Designing a minibinder against a Niallia DnaA N-terminal domain protein

The target is a DnaA N-terminal domain-containing protein from unclassified Niallia.

Target sequence: MINNPTAESYKPIEKQRIEHALVNKDFIGAITLYKYSSLSKEEFIATVEPILTKNKPNTMNHLQDFVDKEVAASKKTNADILKEDEIWKEVLHLISTQISMPSFETWLKNTTCSIENNLVTVYCENEFQRDWLEERYTSLMLDCLNQVLPGASELTVTIKVSP

Starting minibinder: SPEEELKKQVEEAKKVLPRNSTEVEPMIKLIELYLQAGQKDLAMALLDIGQHQFEDDEEAMKRFEKIKKEQ

A model of the two together, with the target as the first chain:
Amino acid sequence: MINNPTAESYKPIEKQRIEHALVNKDFIGAITLYKYSSLSKEEFIATVEPILTKNKPNTMNHLQDFVDKEVAASKKTNADILKEDEIWKEVLHLISTQISMPSFETWLKNTTCSIENNLVTVYCENEFQRDWLEERYTSLMLDCLNQVLPGASELTVTIKVSP
Amino acid sequence: SPEEELKKQVEEAKKVLPRNSTEVEPMIKLIELYLQAGQKDLAMALLDIGQHQFEDDEEAMKRFEKIKKEQ
């Protein structure tokens, strides 16, 4: 069940990640998380407002202005999000056939991704996992992505710790 | 044309910034490209975000203030 989520099942986690980014002053990261989230603009503002309104009202206005002007045109739909999950599920399946089950479960099973054009961002839980994935699995991820997405050229993989 | 090339540079910088969300250089680059493209409101919105995000980076804050004063 967790491997076939709906947009509504993502929202608590997406909100938590955005809140975490804001607490750590990664405002660009928060906007990026919103861009690829299932959240509407109203849901994003409702998430951000309690964190920023008391101490940073000008930042709130500037985030909303930037979102209105530049991010809304590229904002993902619920259908786009489900498509990415299906793509990553297929990629993970391919990876699982090429490495040991303990390695897959340790390093890859809990990952998610977002895809923008040719950039694939893989999210993991901590910096140790990120460093290991970058060193040991980037080539395998690219190979499997190219098999699942044969029309895409020059795919790039970036690995980030979930905020 | 120069306008077409500038649009291409803006779009490329918009792709680079999310990949490097904690780095000051991609943000400065996009701010400067927005200003060159005549998109002052967007540039200032991003600059204000940058001043909050990099408030502990003294060199970055000086660069943001210089850009702001030149407007």

Nothing here was tested at the bench: all structures and effects on binding are a model's predictions.

Q: The starting design is the first template. Its loop residue S21 rests against target I28. What does S21Y do?

A: It is predicted to impair binding severely. The model finds no reliable placement for the binder, perhaps because the bulky ring fits poorly where a small serine sat.

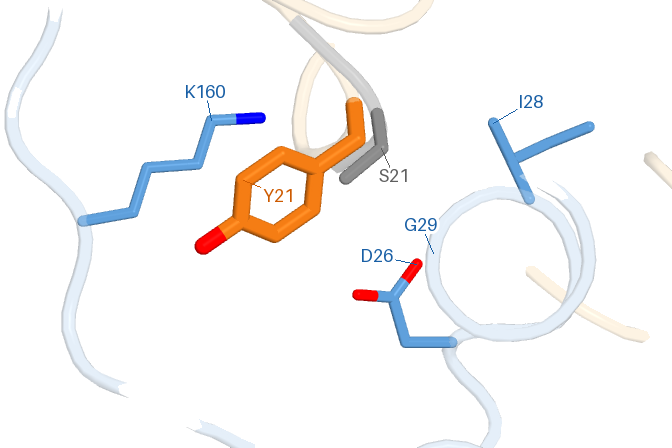
S21Y overlaid on the template's pose near target D26, I28 and G29, with the old side chain gray, the new one orange and target residues blue. Only one of the repeated predictions is pictured each time, with dashes for its possible hydrogen bonds; only those that persist from model to model count as bonds in the text.

Q: In binder helix 3, L42 touches target F66, K69 and E70, while I49 touches target H62, L63 and F66. How does L42I/I49K fare?

A: The calculation strongly disfavors it, and the pose becomes uncertain. A charged lysine may suit the greasy patch around target L63 and F66 badly, but the altered branching at binder position 42 could also matter.

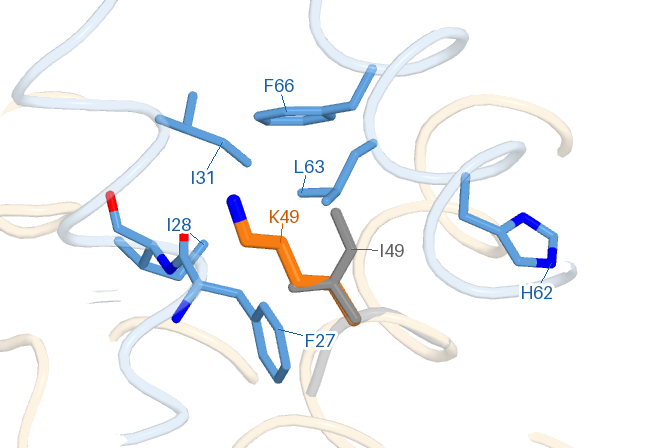
I49K overlaid on the template's pose near target F27, H62, L63 and F66.

Q: Binder S21 lies on target I28, and Y34 in binder helix 2 meets target E70. What follows from S21H/Y34F?

A: The modelled interaction gets much weaker, with no dependable docking. One swap enlarges the loop residue and the other removes a hydroxyl near an acid, and their effects cannot be separated here.

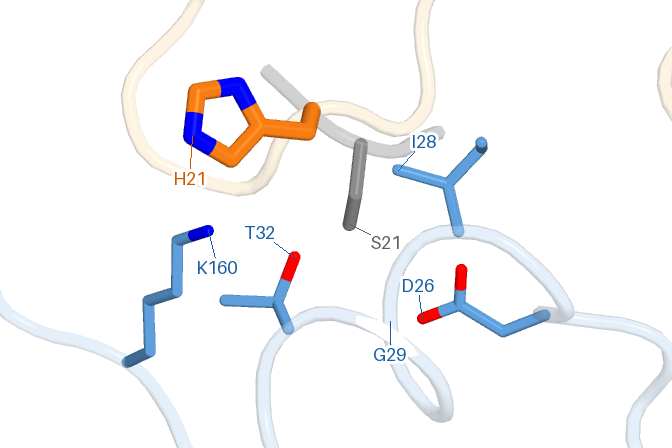
S21H overlaid on the template's pose near target D26, I28 and G29.

Q: What if S21I puts a hydrocarbon side chain at the binder's contact with target I28?

A: Predicted binding falls sharply, and the complex is again unresolved. Isoleucine might seem a natural partner for target I28, but its branched shape or lack of a polar group may not suit this loop.

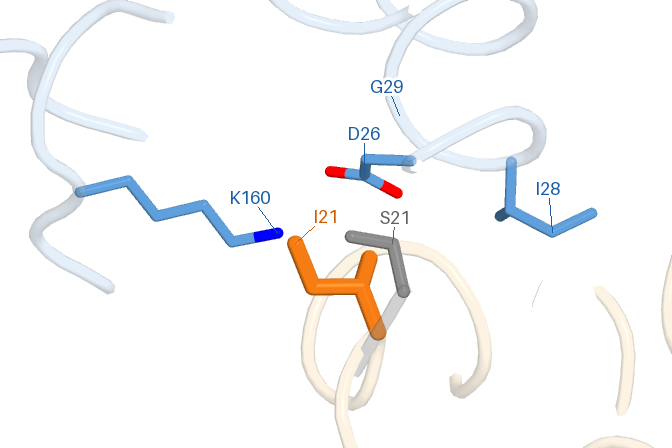
S21I overlaid on the template's pose near target D26, I28 and G29.

Q: In binder helix 3, A45 grazes target H62 and D65. Binder Q53 touches target K25, D26 and F27 and hydrogen-bonds to the backbone of target F27 and I28. What about A45M/Q53Y?

A: This design is heavily disfavored by the calculation and has no trustworthy pose. Losing the glutamine amide could cost those backbone bonds, though the larger methionine may share the blame.

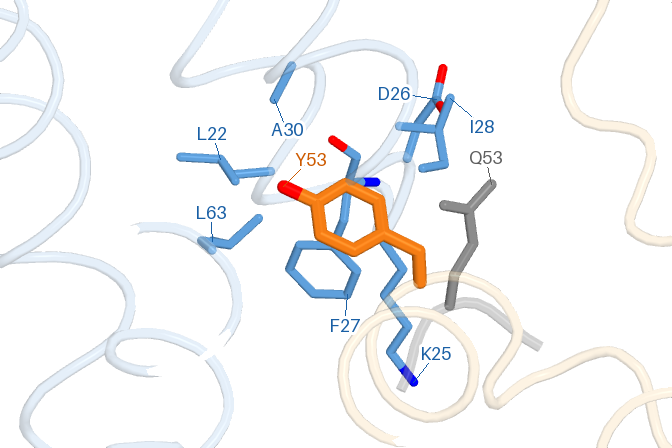
Q53Y overlaid on the template's pose near target K25, D26, F27 and I28.

Q: P18, in binder helix 1, sits against target T32. What is the effect of P18G?

A: It is predicted to improve binding, and this design becomes the template. The glycine only brushes target T32, so added contact does not explain the gain. Removing proline's rigid ring may let the helix and the following loop settle more comfortably.

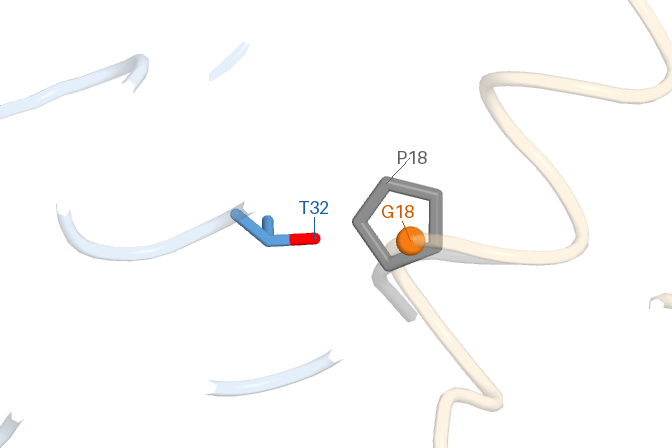
P18G beside target T32.

Q: The binder's own K69, in helix 4, has no lasting contact with the target. Does K69A matter?

A: Predicted binding is essentially unchanged, and the template stays. The alanine is also clear of the target, as befits a position outside the interface.

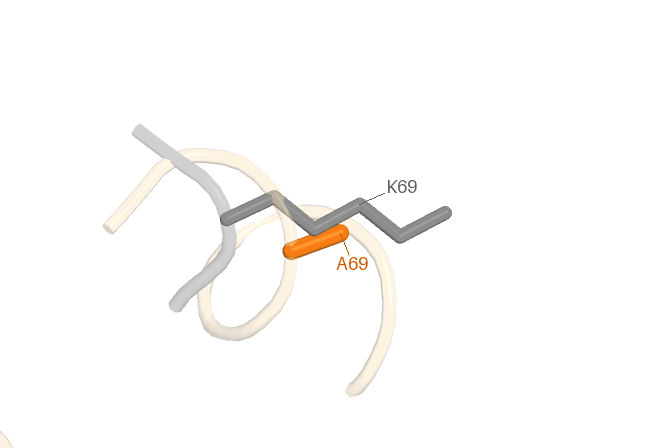
Binder swap K69A, with no target residue close enough to draw.

Q: Binder A45 now just grazes target D65. How does A45D fare?

A: The modelled interaction gets stronger, and the swap joins P18G in the template. The aspartate lies against target H62, D65 and F66, with hydrogen bonds to H62 and the F66 backbone. Binder D48 moves its hydrogen bond from target H62 to T59, and binder I49 gains target L63 while leaving H62. These new interactions seem to outweigh the like charge of nearby target D65.

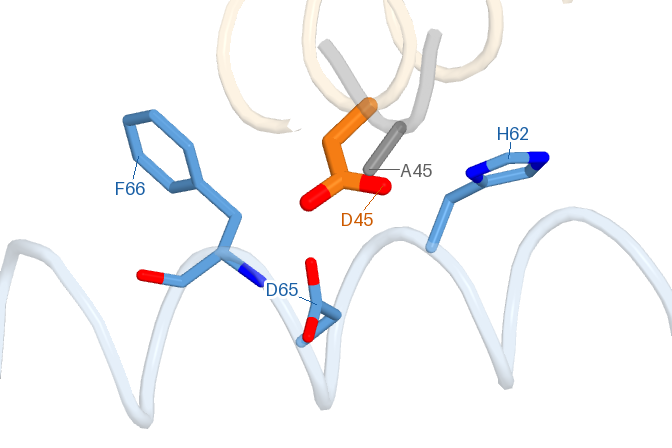
A45D among target H62, D65 and F66.

Q: D45E lengthens the binder acid that bonds to target H62 and the F66 backbone. What happens?

A: The calculation disfavors it, so the aspartate stays. Glutamate keeps the bond to target H62 and forms a salt bridge with target K69, but lacks the backbone bond. Binder D41 loses its own bridge to that lysine, and binder Y34 loses its packing against target F66 and E70. The extra reach appears to disrupt more than it adds.

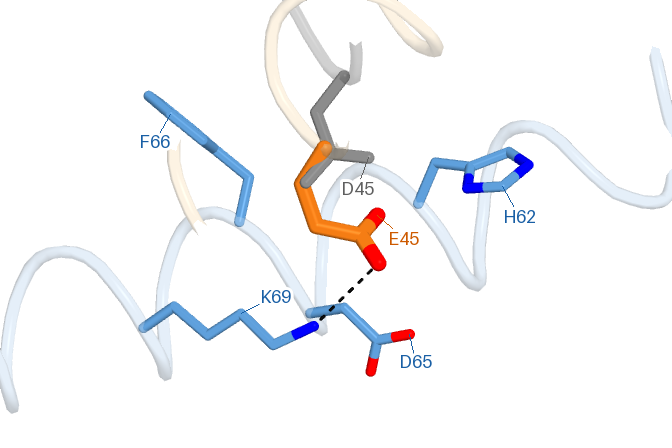
D45E among target H62, D65, F66 and K69.

Q: K14, in binder helix 1, forms a salt bridge with target E70. What does K14F bring?

A: It is predicted to impair binding and is dropped. The ring settles against target T32, K35 and F66, and binder E11 gains a bridge to target K35. However, the original bridge is gone, as are binder T22's contact with target D26 and binder D48's bond to target T59. The new contacts apparently do not repay those losses.

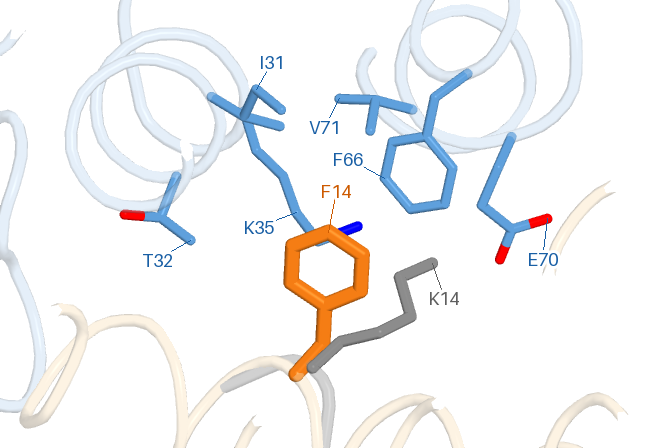
K14F near target T32, K35, F66 and E70, with the old binder overlaid on the new pose.

Q: Neither E4 in binder helix 1 nor Q39 in a binder loop touches the target consistently. What comes of E4A/Q39K?

A: The calculation shows no real preference, and the template is kept. The alanine stays away from the target, while the lysine only skims target E70 and binder R19 picks up target L119. These contacts are probably too peripheral to matter.

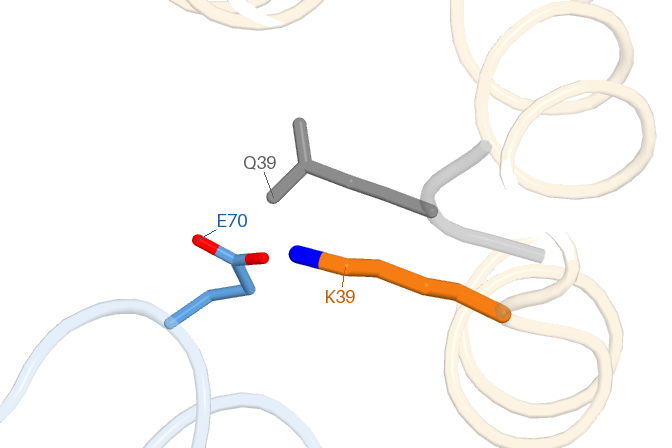
Q39K near target E70.

Q: In the current template, binder S21 touches target I28 and hydrogen-bonds to target D26. What does S21H do alone?

A: The modelled interaction holds about level, and serine is retained. Histidine preserves both contacts and adds target G29, while binder T22 loses target D26. A larger residue can therefore fit, perhaps provided it can still make that hydrogen bond. The template has changed since S21H/Y34F, so this does not pin the earlier loss on Y34F.

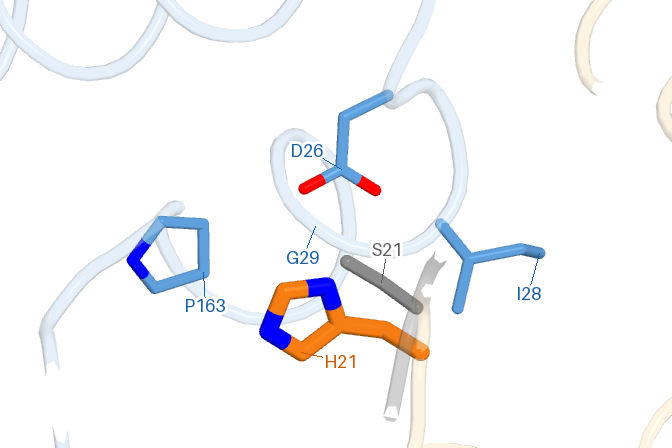
S21H beside target D26, I28 and G29.

Q: Binder Y34 lies against target F66 and E70 and hydrogen-bonds to the latter. How does Y34L compare?

A: The modelled interaction gets weaker, and tyrosine stays. Leucine makes no persistent target contact, and binder D41 and L42 both lose touch with target K69. Tyrosine's reach and hydroxyl probably help secure this end of the interface.

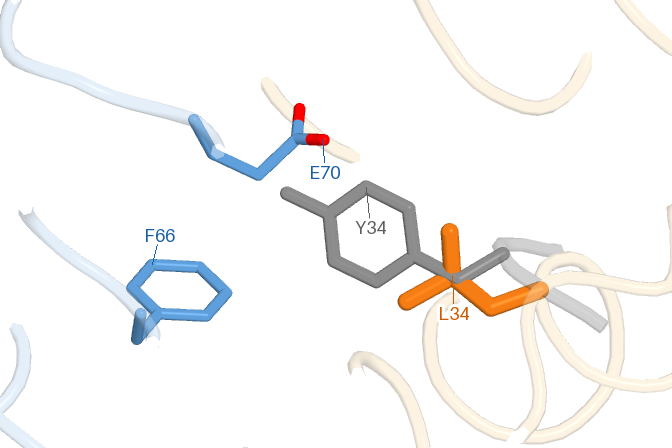
Y34L near target F66 and E70.

Q: K15, in binder helix 1, lightly brushes target N117 and N118. What does reversing its charge with K15E do?

A: Predicted binding hardly moves, and the swap is not adopted. Glutamate makes only glancing contact with target K35 and Y36, suggesting that charge matters little here.

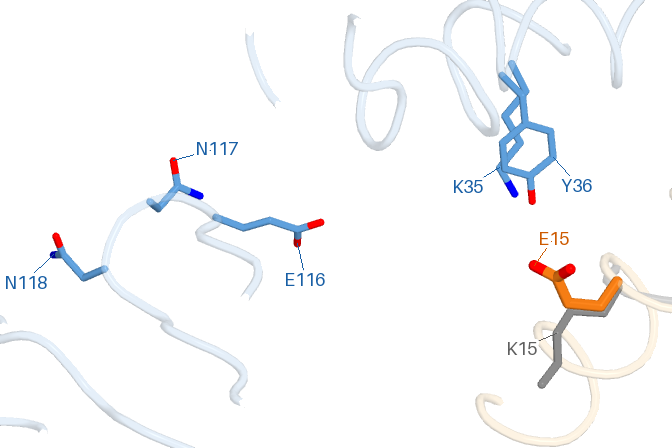
K15E near target K35, Y36, N117 and N118.

Q: And K15R, which keeps the binder's positive charge near target N117 and N118?

A: The calculation rates it about even with the template, which stands. Arginine finds no regular partner on the target, again suggesting a position at the fringe.

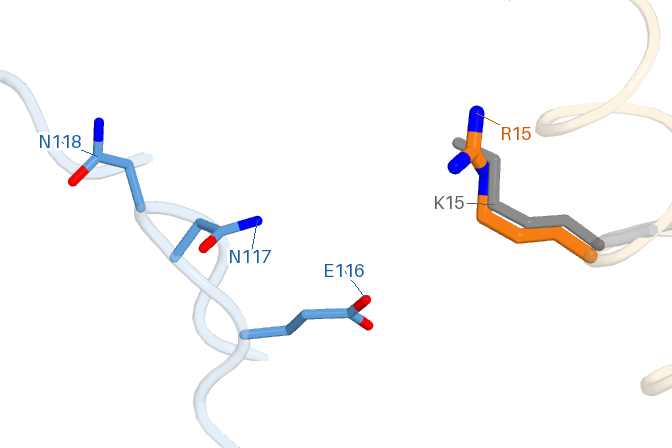
K15R near target E116, N117 and N118.

Q: E11, in binder helix 1, has no stable target contact, while binder Q53 touches target K25, D26 and F27 and bonds to the backbone of target F27 and I28. What about E11Q/Q53L?

A: It is predicted to impair binding greatly, and no credible pose emerges. Leucine's side chain cannot make hydrogen bonds, so Q53L is the likelier cause, although it is not tried alone.

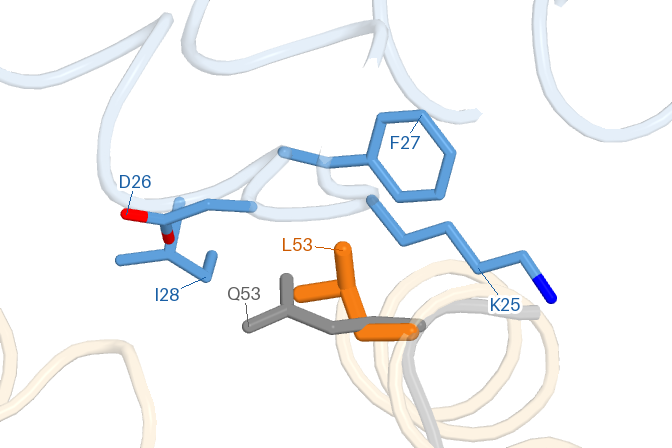
Q53L overlaid on the template's pose near target K25, D26, F27 and I28.

Q: In binder helix 3, I49 touches target F27 and L63, while H52 touches target K56 and T59 and hydrogen-bonds to T59. How does I49M/H52Y fare?

A: The calculation favors it, and both swaps enter the template. Methionine touches target F27, L63 and also F66, while tyrosine lies against target K25, F27 and K56. Binder L46 gains target I28 as binder M27 loses it, and binder Q53 trades its bond to the target F27 backbone for one to K25. Fuller hydrophobic packing is a plausible reason, but neither swap can be credited alone.

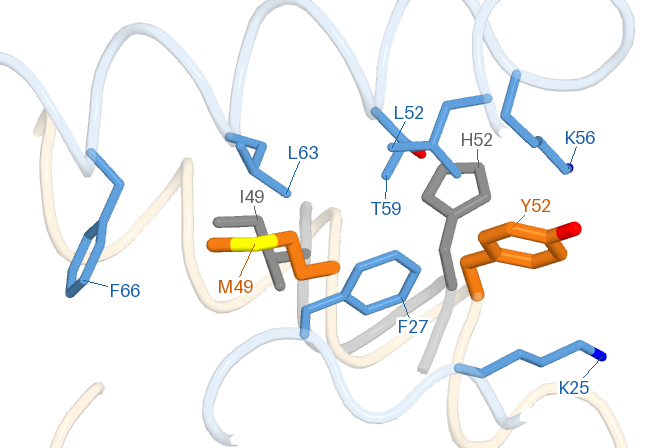
I49M/H52Y near target K25, F27, K56, L63 and F66.

Q: Y52E replaces the binder ring lying against target K25, F27 and K56 with an acid. What results?

A: The modelled interaction is much the same, so tyrosine remains. Glutamate still touches target F27 and K56 and forms a salt bridge with the latter. That may offset the lost contact with target K25 and binder Q53's lost bond to its backbone.

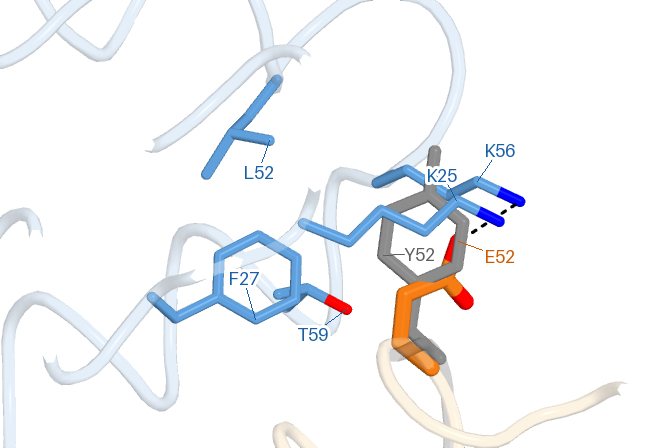
Y52E near target K25, F27 and K56.

Q: Binder L42 rests on target F66, K69 and E70, and binder Y52 on target K25, F27 and K56. What does L42S/Y52E do?

A: Predicted binding drops steeply, and the design is set aside. Serine hydrogen-bonds to target E70 but gives up leucine's packing, while glutamate bridges to target K56 and bonds to target T59. Binder D45 loses packing against target H62 and D65 and takes over the bridge to target K69 from binder D41. Since Y52E alone is neutral, L42S is the likely cause, probably by uncovering target F66.

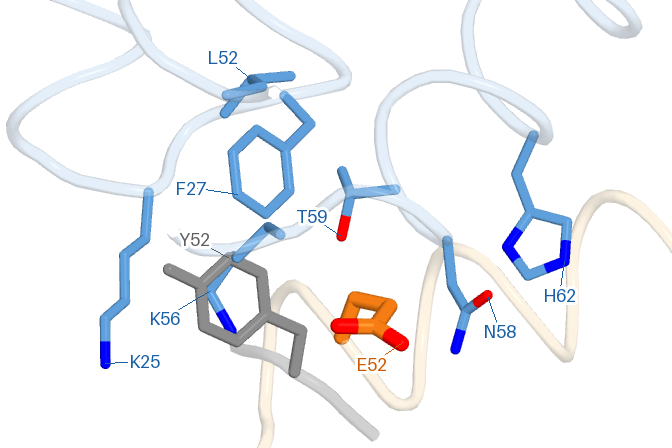
Y52E, from the L42S/Y52E design, near target K56 and T59.

The best design overall carries P18G/A45D/I49M/H52Y. It is predicted to bind far better than the start, with a confidently modelled interface.

Final minibinder: SPEEELKKQVEEAKKVLGRNSTEVEPMIKLIELYLQAGQKDLAMDLLDMGQYQFEDDEEAMKRFEKIKKEQ

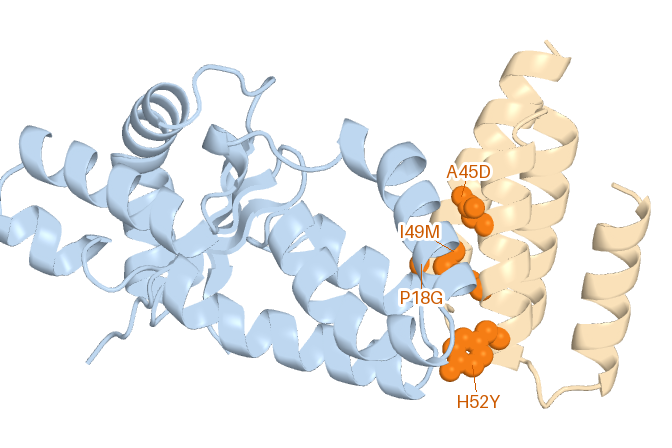
The final complex, with the target pale blue, the binder pale orange and the side chains that differ from the start as orange spheres.

Q: What does this target want from a binder?

A: The predictions favor hydrophobic cover for target F27, I28, L63 and F66, supplied mainly by L42, L46 and M49 in binder helix 3. Around that core they favor polar side chains of the right reach: binder D45 for target H62 and the F66 backbone, binder Q53 for the backbone near target K25, and binder K14 and Y34 for target E70.

Elsewhere on the binder, glycine is preferred to proline at position 18. Position 21 accepts serine or, in a later template, histidine, and position 52 takes tyrosine or glutamate. Positions 4, 15, 39 and 69 appear tolerant.

The calculations argue against serine at binder position 42, glutamate at 45, phenylalanine at 14, leucine at 34 and, at least in the starting design, tyrosine or isoleucine at 21. Lysine at 49 and replacements for binder Q53 also look risky, though that evidence comes only from paired swaps.